The starting design was a 68-residue minibinder with three helices, for which no confident pose could be found on its target, an ArsR/SmtB family transcription factor from Alphaproteobacteria. All structures and outcomes were computed rather than measured, with effects on binding inferred from models of the complex.

Target sequence: MSIEDQYDALFKALGHRVRRRLLDLLRSGPQTTGHLCEAMHELDRCTVMQHLRVLERAGLVVVERRGRERWNHFDALPIHDLLYRAVAN

Starting design: QNRPPATAEEKDELKDLLLRLRDAREAGTEESRAEIRSLQRQIYEKVGRMNISDQAKAQIMALVRLLQ

Here is the predicted structure of the unmutated complex.
Amino acid sequence: MSIEDQYDALFKALGHRVRRRLLDLLRSGPQTTGHLCEAMHELDRCTVMQHLRVLERAGLVVVERRGRERWNHFDALPIHDLLYRAVAN
Amino acid sequence: QNRPPATAEEKDELKDLLLRLRDAREAGTEESRAEIRSLQRQIYEKVGRMNISDQAKAQIMALVRLLQ
């Protein structure tokens, strides 16, 4: 995936309010997919997982598996990379 | 004559603030929390004064807010 493809994916991932709220929930620490589904109670699990997959493809979420649980971690590195490139231009 | 674009000095200063913010976040110490708040304030002030589009300002500020 090219660097410009990565930036397009990052901006697309951040362009939806559900995904921004998921990231807000993850800023204070890792959360299981189950906990995120409970916090997003107006959405079904399948919809929440689709949003998490978009965030994962963008590099904003890293998944750690602990037994049956999926732990979602916020990774800020793509945001830092984007900010550095915006400043450079 | 139009307002000049952001200077190289302005861009270098913003880049330094962003690097310091990244380092402070990675350190994760009690001391770094106050530094993070100070750096974010400095970034917001510098971005607000730069001759860049309102959309770019809004995008940069939204991204910086995610780094709290």

The first candidate carried A56K in the binder's third helix, where the alanine had no defined contacts. The edit was predicted to boost binding, and the candidate became the current lead. K56 hydrogen-bonded to the backbone of target A86 and N89. A long, positively charged side chain suits the exposed carbonyls at the end of a helix, and this one probably helped fix the binder in place.

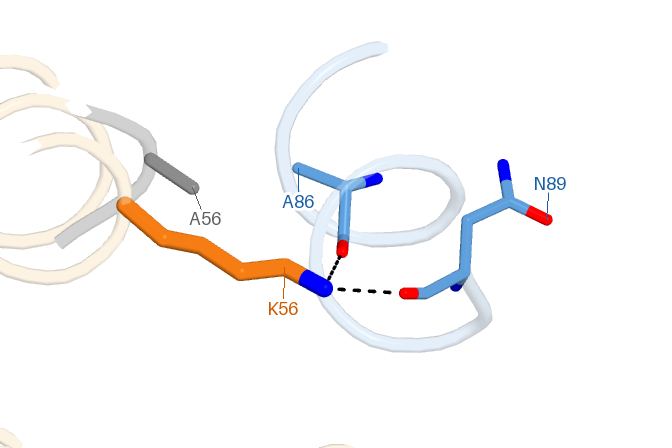
A56K is shown with target A86 and N89, with the old side chain in gray, the new one in orange and the target's residues in blue. Here and below, any dashes link polar atoms that lie close in one sampled model; some don't hold up in repeat predictions, and the text doesn't count them.

R22T, in the first helix, replaced an arginine that lay against target H80. This candidate was predicted to bind more weakly than the current lead. No reliable pose remained, perhaps because threonine is too short to cover the histidine ring and is less suited to a helix.

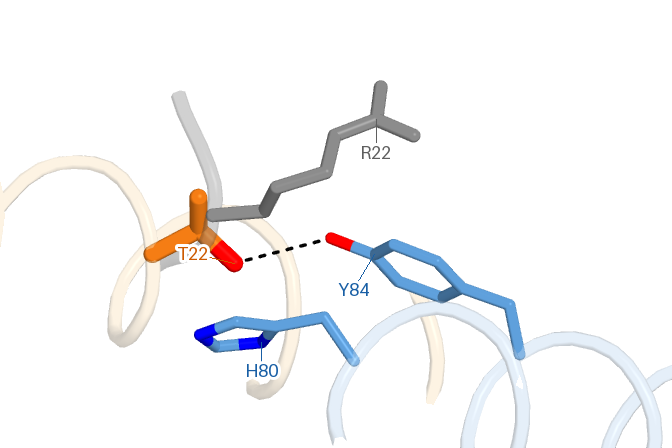
R22T is shown with target H80 and Y84.

L63A shortened a third-helix leucine that rested on target I79, L82 and L83. It was computed to be unfavorable. The binder lost its defined placement, as might be expected when a methyl group is left to fill a leucine's space on a hydrophobic patch.

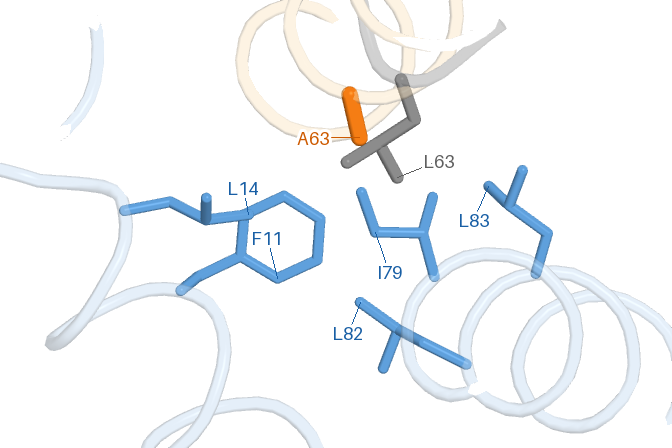
L63A is shown with target F11, L14, I79, L82 and L83.

One turn further along, L67M altered a contact with target I79 and H80. The result was expected to be a weaker binder. Its pose was uncertain, suggesting that flexible methionine, although also hydrophobic, held this spot less well than branched leucine.

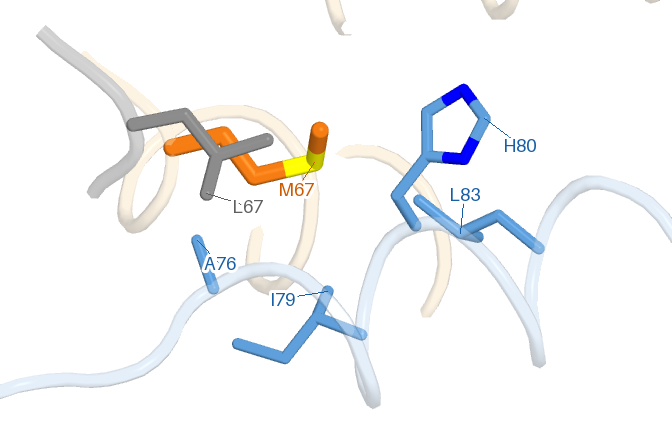
L67M is shown with target A76, I79, H80 and L83.

R25N changed a first-helix arginine that only grazed target F74, A76 and H80. The edit was predicted to diminish binding, so the current lead still carried A56K alone. N25 made no consistent contact, and binder K56 lost its hydrogen bond to target N89. Even a light touch at the rim may have helped orient the binder.

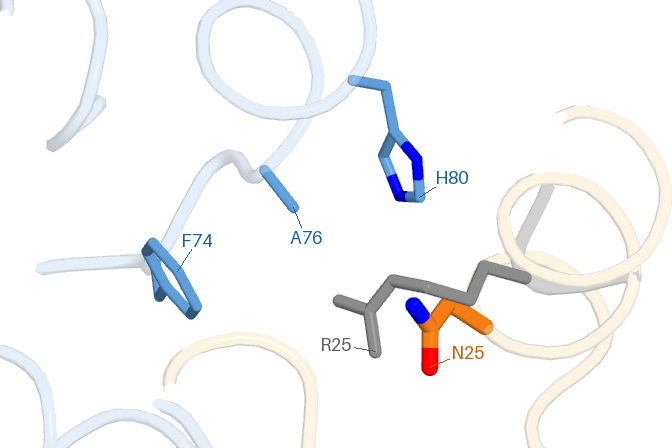
R25N is shown with target F74, A76 and H80.

L19R replaced a first-helix leucine that had no stable contact with the target. This candidate was predicted to bind much more tightly and became the current lead. R19 formed a backbone hydrogen bond with target Y84, while binder L66 gained packing against target F11 and a backbone hydrogen bond with target R27. The gains on two helices suggested that exchanging an unengaged hydrophobic group for a charged one had improved the seating of the whole binder.

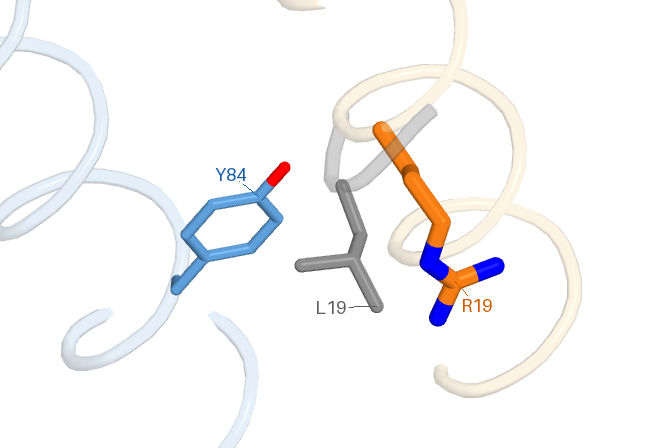
L19R is shown with target Y84.

R22N placed an asparagine where arginine lay on target H80. It was computed to be strongly unfavorable. N22 still touched H80, but binder L21 lost its contact with that histidine and binder L66 lost target F11. As with threonine, a short polar side chain seemed a poor substitute for a long, basic one.

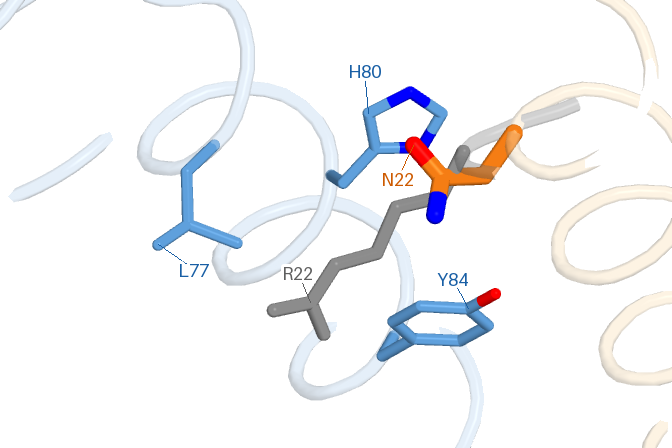
R22N is shown with target L77, H80 and Y84.

L18Y enlarged a first-helix residue that sat against target L83 and Y84. A much weaker binder was expected from this edit. No convincing pose was found, possibly because the rigid aromatic ring could not fit between the binder and the target helix.

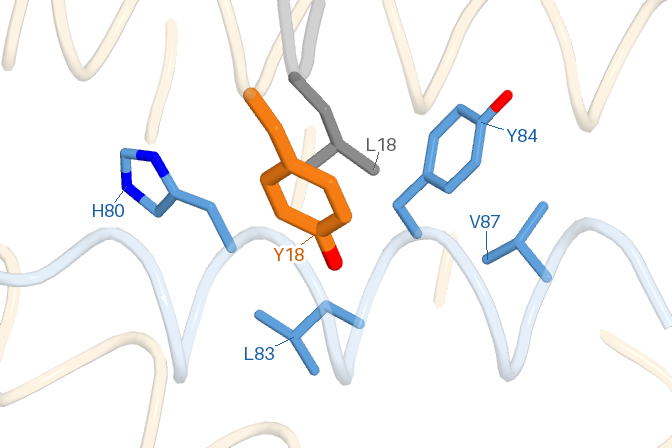
L18Y is shown with target H80, L83, Y84 and V87.

In the third helix, A62M lengthened an alanine in contact with target F11. The candidate was predicted to bind more weakly. M62 still touched F11, binder Q59 joined it there, and binder Q68 reached target R27, but binder L66 lost both its F11 contact and its hydrogen bond with R27. The added bulk probably displaced L66.

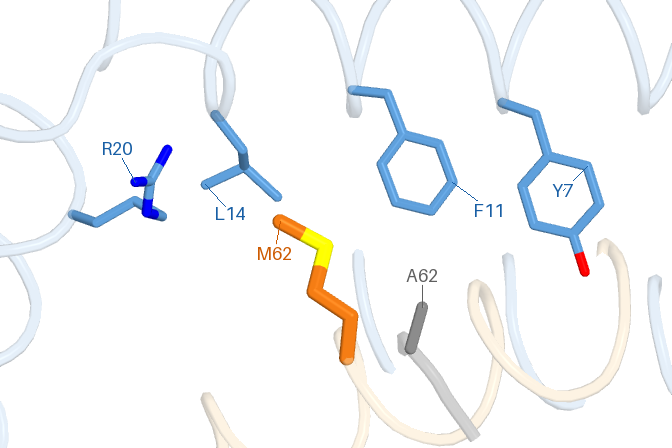
A62M is shown with target Y7, F11, L14 and R20.

Q59L replaced a third-helix glutamine that hydrogen-bonded to target E4 and leaned on target Y7. This was predicted to diminish binding. L59 merely brushed target F11 and A86. Although binder Q68 gained a contact with target R27, binder L63 lost target Y7, and binder L66 lost target F11 and R27. Leucine cannot donate a side-chain hydrogen bond to a glutamate, and losing that link likely let the helix shift.

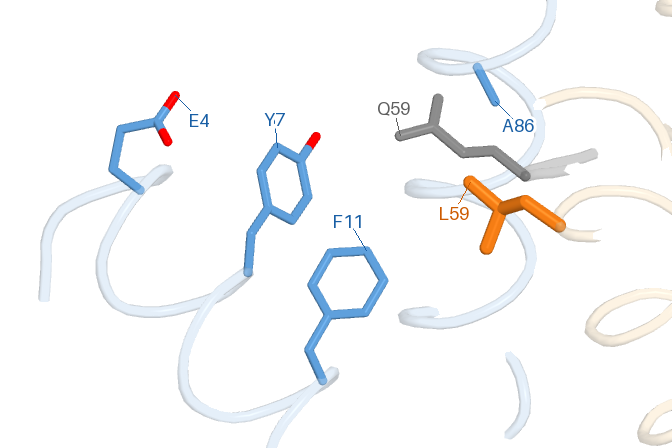
Q59L is shown with target E4, Y7, F11 and A86.

The next candidate combined R19L, K56A and L63A. In the current lead, R19 bonded to target Y84, K56 bonded to target A86 and N89, and L63 lay among target Y7, F11, I79, L82 and L83. The combination was computed to be highly unfavorable and gave no dependable pose. This agreed with the earlier single edits, since it undid both accepted changes and removed a central hydrophobic side chain.

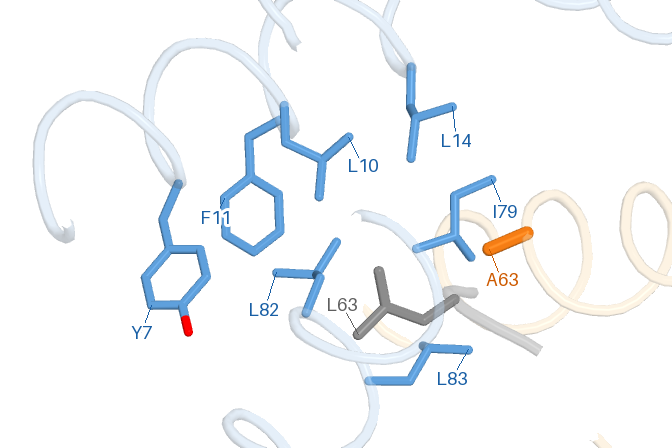
L63A is shown with target Y7, L10, F11, L14, I79, L82 and L83.

R22G, R33M and L66S were then made together. R22 had covered target H80, second-helix R33 had no regular target contact, and L66 had nestled against target F11, L14 and I79 while making its backbone bond with target R27. The candidate was predicted to bind far more weakly. It could not be placed with confidence. Glycine tends to destabilize helices and serine offers little to a hydrophobic patch, but no single edit could be blamed.

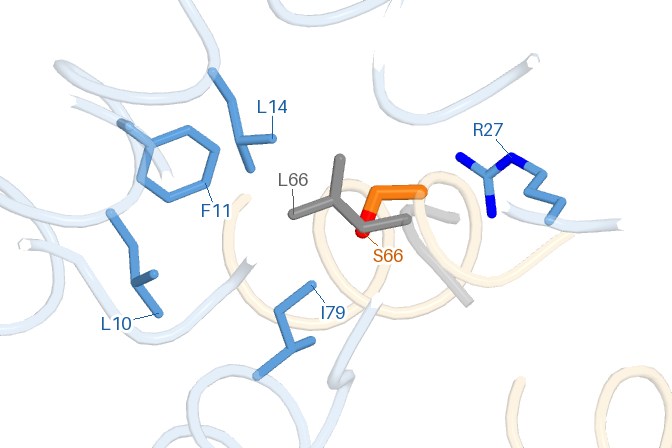
L66S is shown with target L10, F11, L14, R27 and I79.

L21I swapped a first-helix leucine touching target H80 for its isomer. The edit was computed to be unfavorable. I21 kept the H80 contact, and binder K15, R25 and Q59 gained packing on target Y84, A76 and F11, respectively, yet binder L66 again lost F11. The contacts did not clearly explain the outcome, although that loss recurred in several candidates predicted to be weaker.

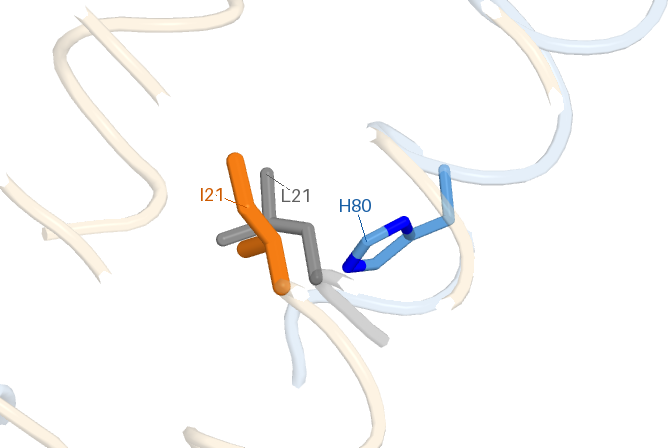
L21I is shown with target H80.

Another candidate joined L18K, R33F and I60V. L18 had rested on target L83 and Y84, R33 had no lasting contact, and third-helix I60 had touched target L83. This was expected to be a much weaker binder, and its pose was unresolved. Burying a charge at position 18 was a plausible cause, though it could not be separated from the other edits.

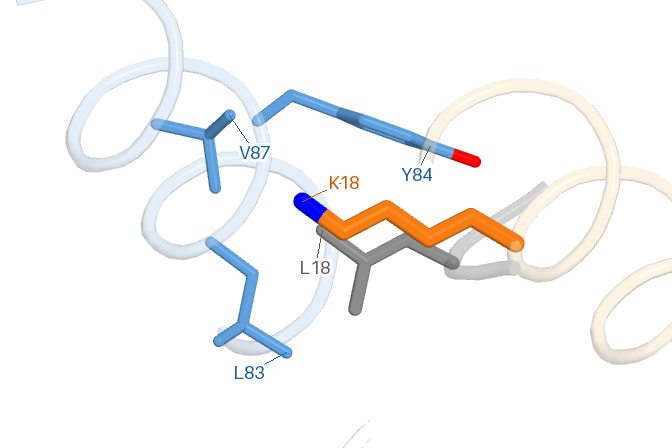
L18K is shown with target L83, Y84 and V87, with the variant laid onto the earlier design's pose.

L18A, R22K and I52W were also tried as a group. L18 had contacted target L83 and Y84, R22 had contacted target H80, and I52, in the loop before the third helix, had no consistent partner. Together the edits were predicted to boost binding, and all three passed into the current lead. A18 and K22 kept their predecessors' contacts, W52 settled on target V87, and binder I60 gained target A86 and V87. Binder K15 lost target V87, binder L21 lost target H80, and R19 lost its bond with target Y84. The large tryptophan may have extended the hydrophobic interface while alanine allowed a close approach, but their contributions were not isolated.

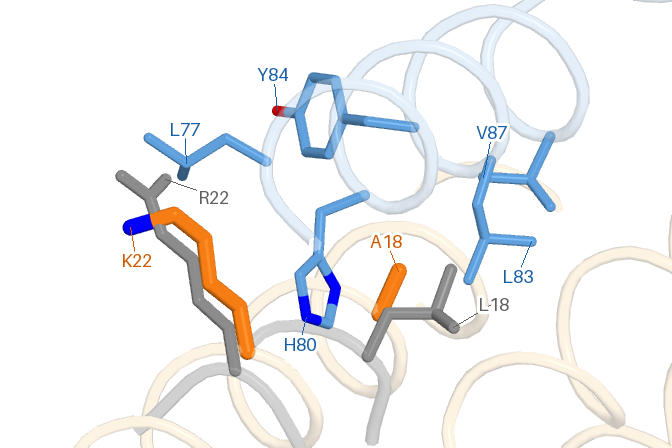
L18A and R22K are shown with target L77, H80, L83, Y84 and V87.

L63A was revisited in this new background, where the leucine touched target Y7, F11, I79, L82 and L83. It was predicted to diminish binding sharply. A63 retained only I79, and the hydrogen bonds of binder K56 and Q59 disappeared. New contacts from binder K15 to target V87 and binder W52 to target A86, and a hydrogen bond from binder R25 to target H80, did not compensate. L63 appeared to seat the third helix so that its polar residues could reach their partners.

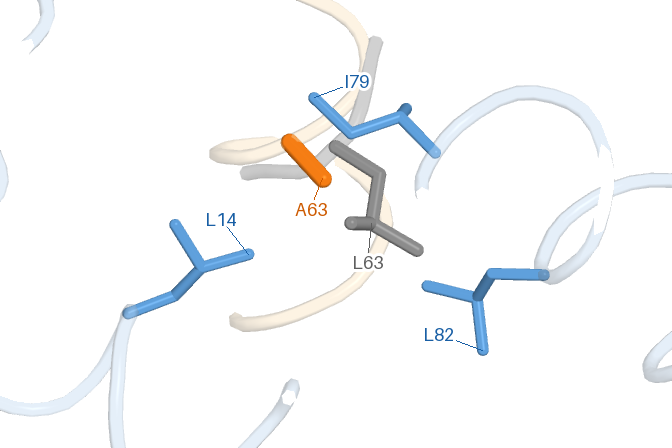
L63A is shown with target L14, I79 and L82, with the old binder laid onto the new pose.

The best design overall carried L18A, L19R, R22K, I52W and A56K. It had a confidently modelled interface and was predicted to bind much more tightly than the starting design.

Final design: QNRPPATAEEKDELKDLARRLKDAREAGTEESRAEIRSLQRQIYEKVGRMNWSDQKKAQIMALVRLLQ

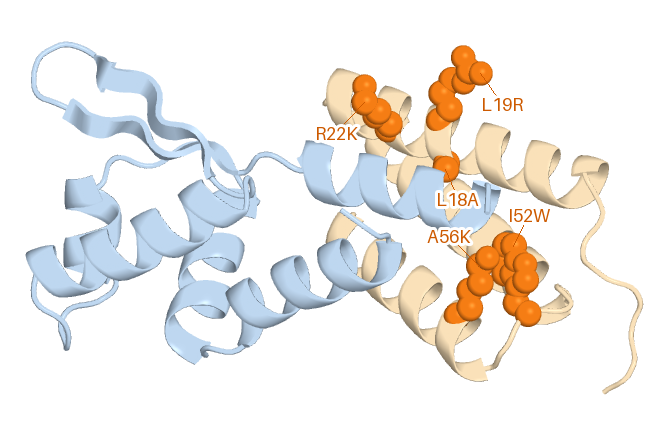
The whole final complex is shown with the target in pale blue, the binder in pale orange and the side chains that differ from the start as orange spheres.

For this target, the predictions favored a helix presenting leucines at binder positions 63, 66 and 67 to the hydrophobic surface around target Y7, F11, L14, I79, L82 and L83, with the clearest evidence for L63. Binder L14, W52, I60 and V64 extended the nonpolar contact over target L83, A86 and V87. At the edges, the models favored hydrogen-bond donors: lysine at 56 for the backbone of target A86 and N89, which binder K11 also reached at N89, and glutamine at 59 for target E4. Position 22 suited a long, basic side chain against target H80, and position 18 accepted alanine or leucine against target L83 and Y84. Arginine was preferred to leucine at 19, although its hydrogen bond did not persist.

The predictions argued against shrinking L63, adding bulk at 18 or 62, putting short polar residues at 22 or 25, and making 59 hydrophobic. Even the conservative L21I and L67M were computed to be unfavorable, and new peripheral contacts did not make up for loosening L63 or L66 from the target's hydrophobic patch.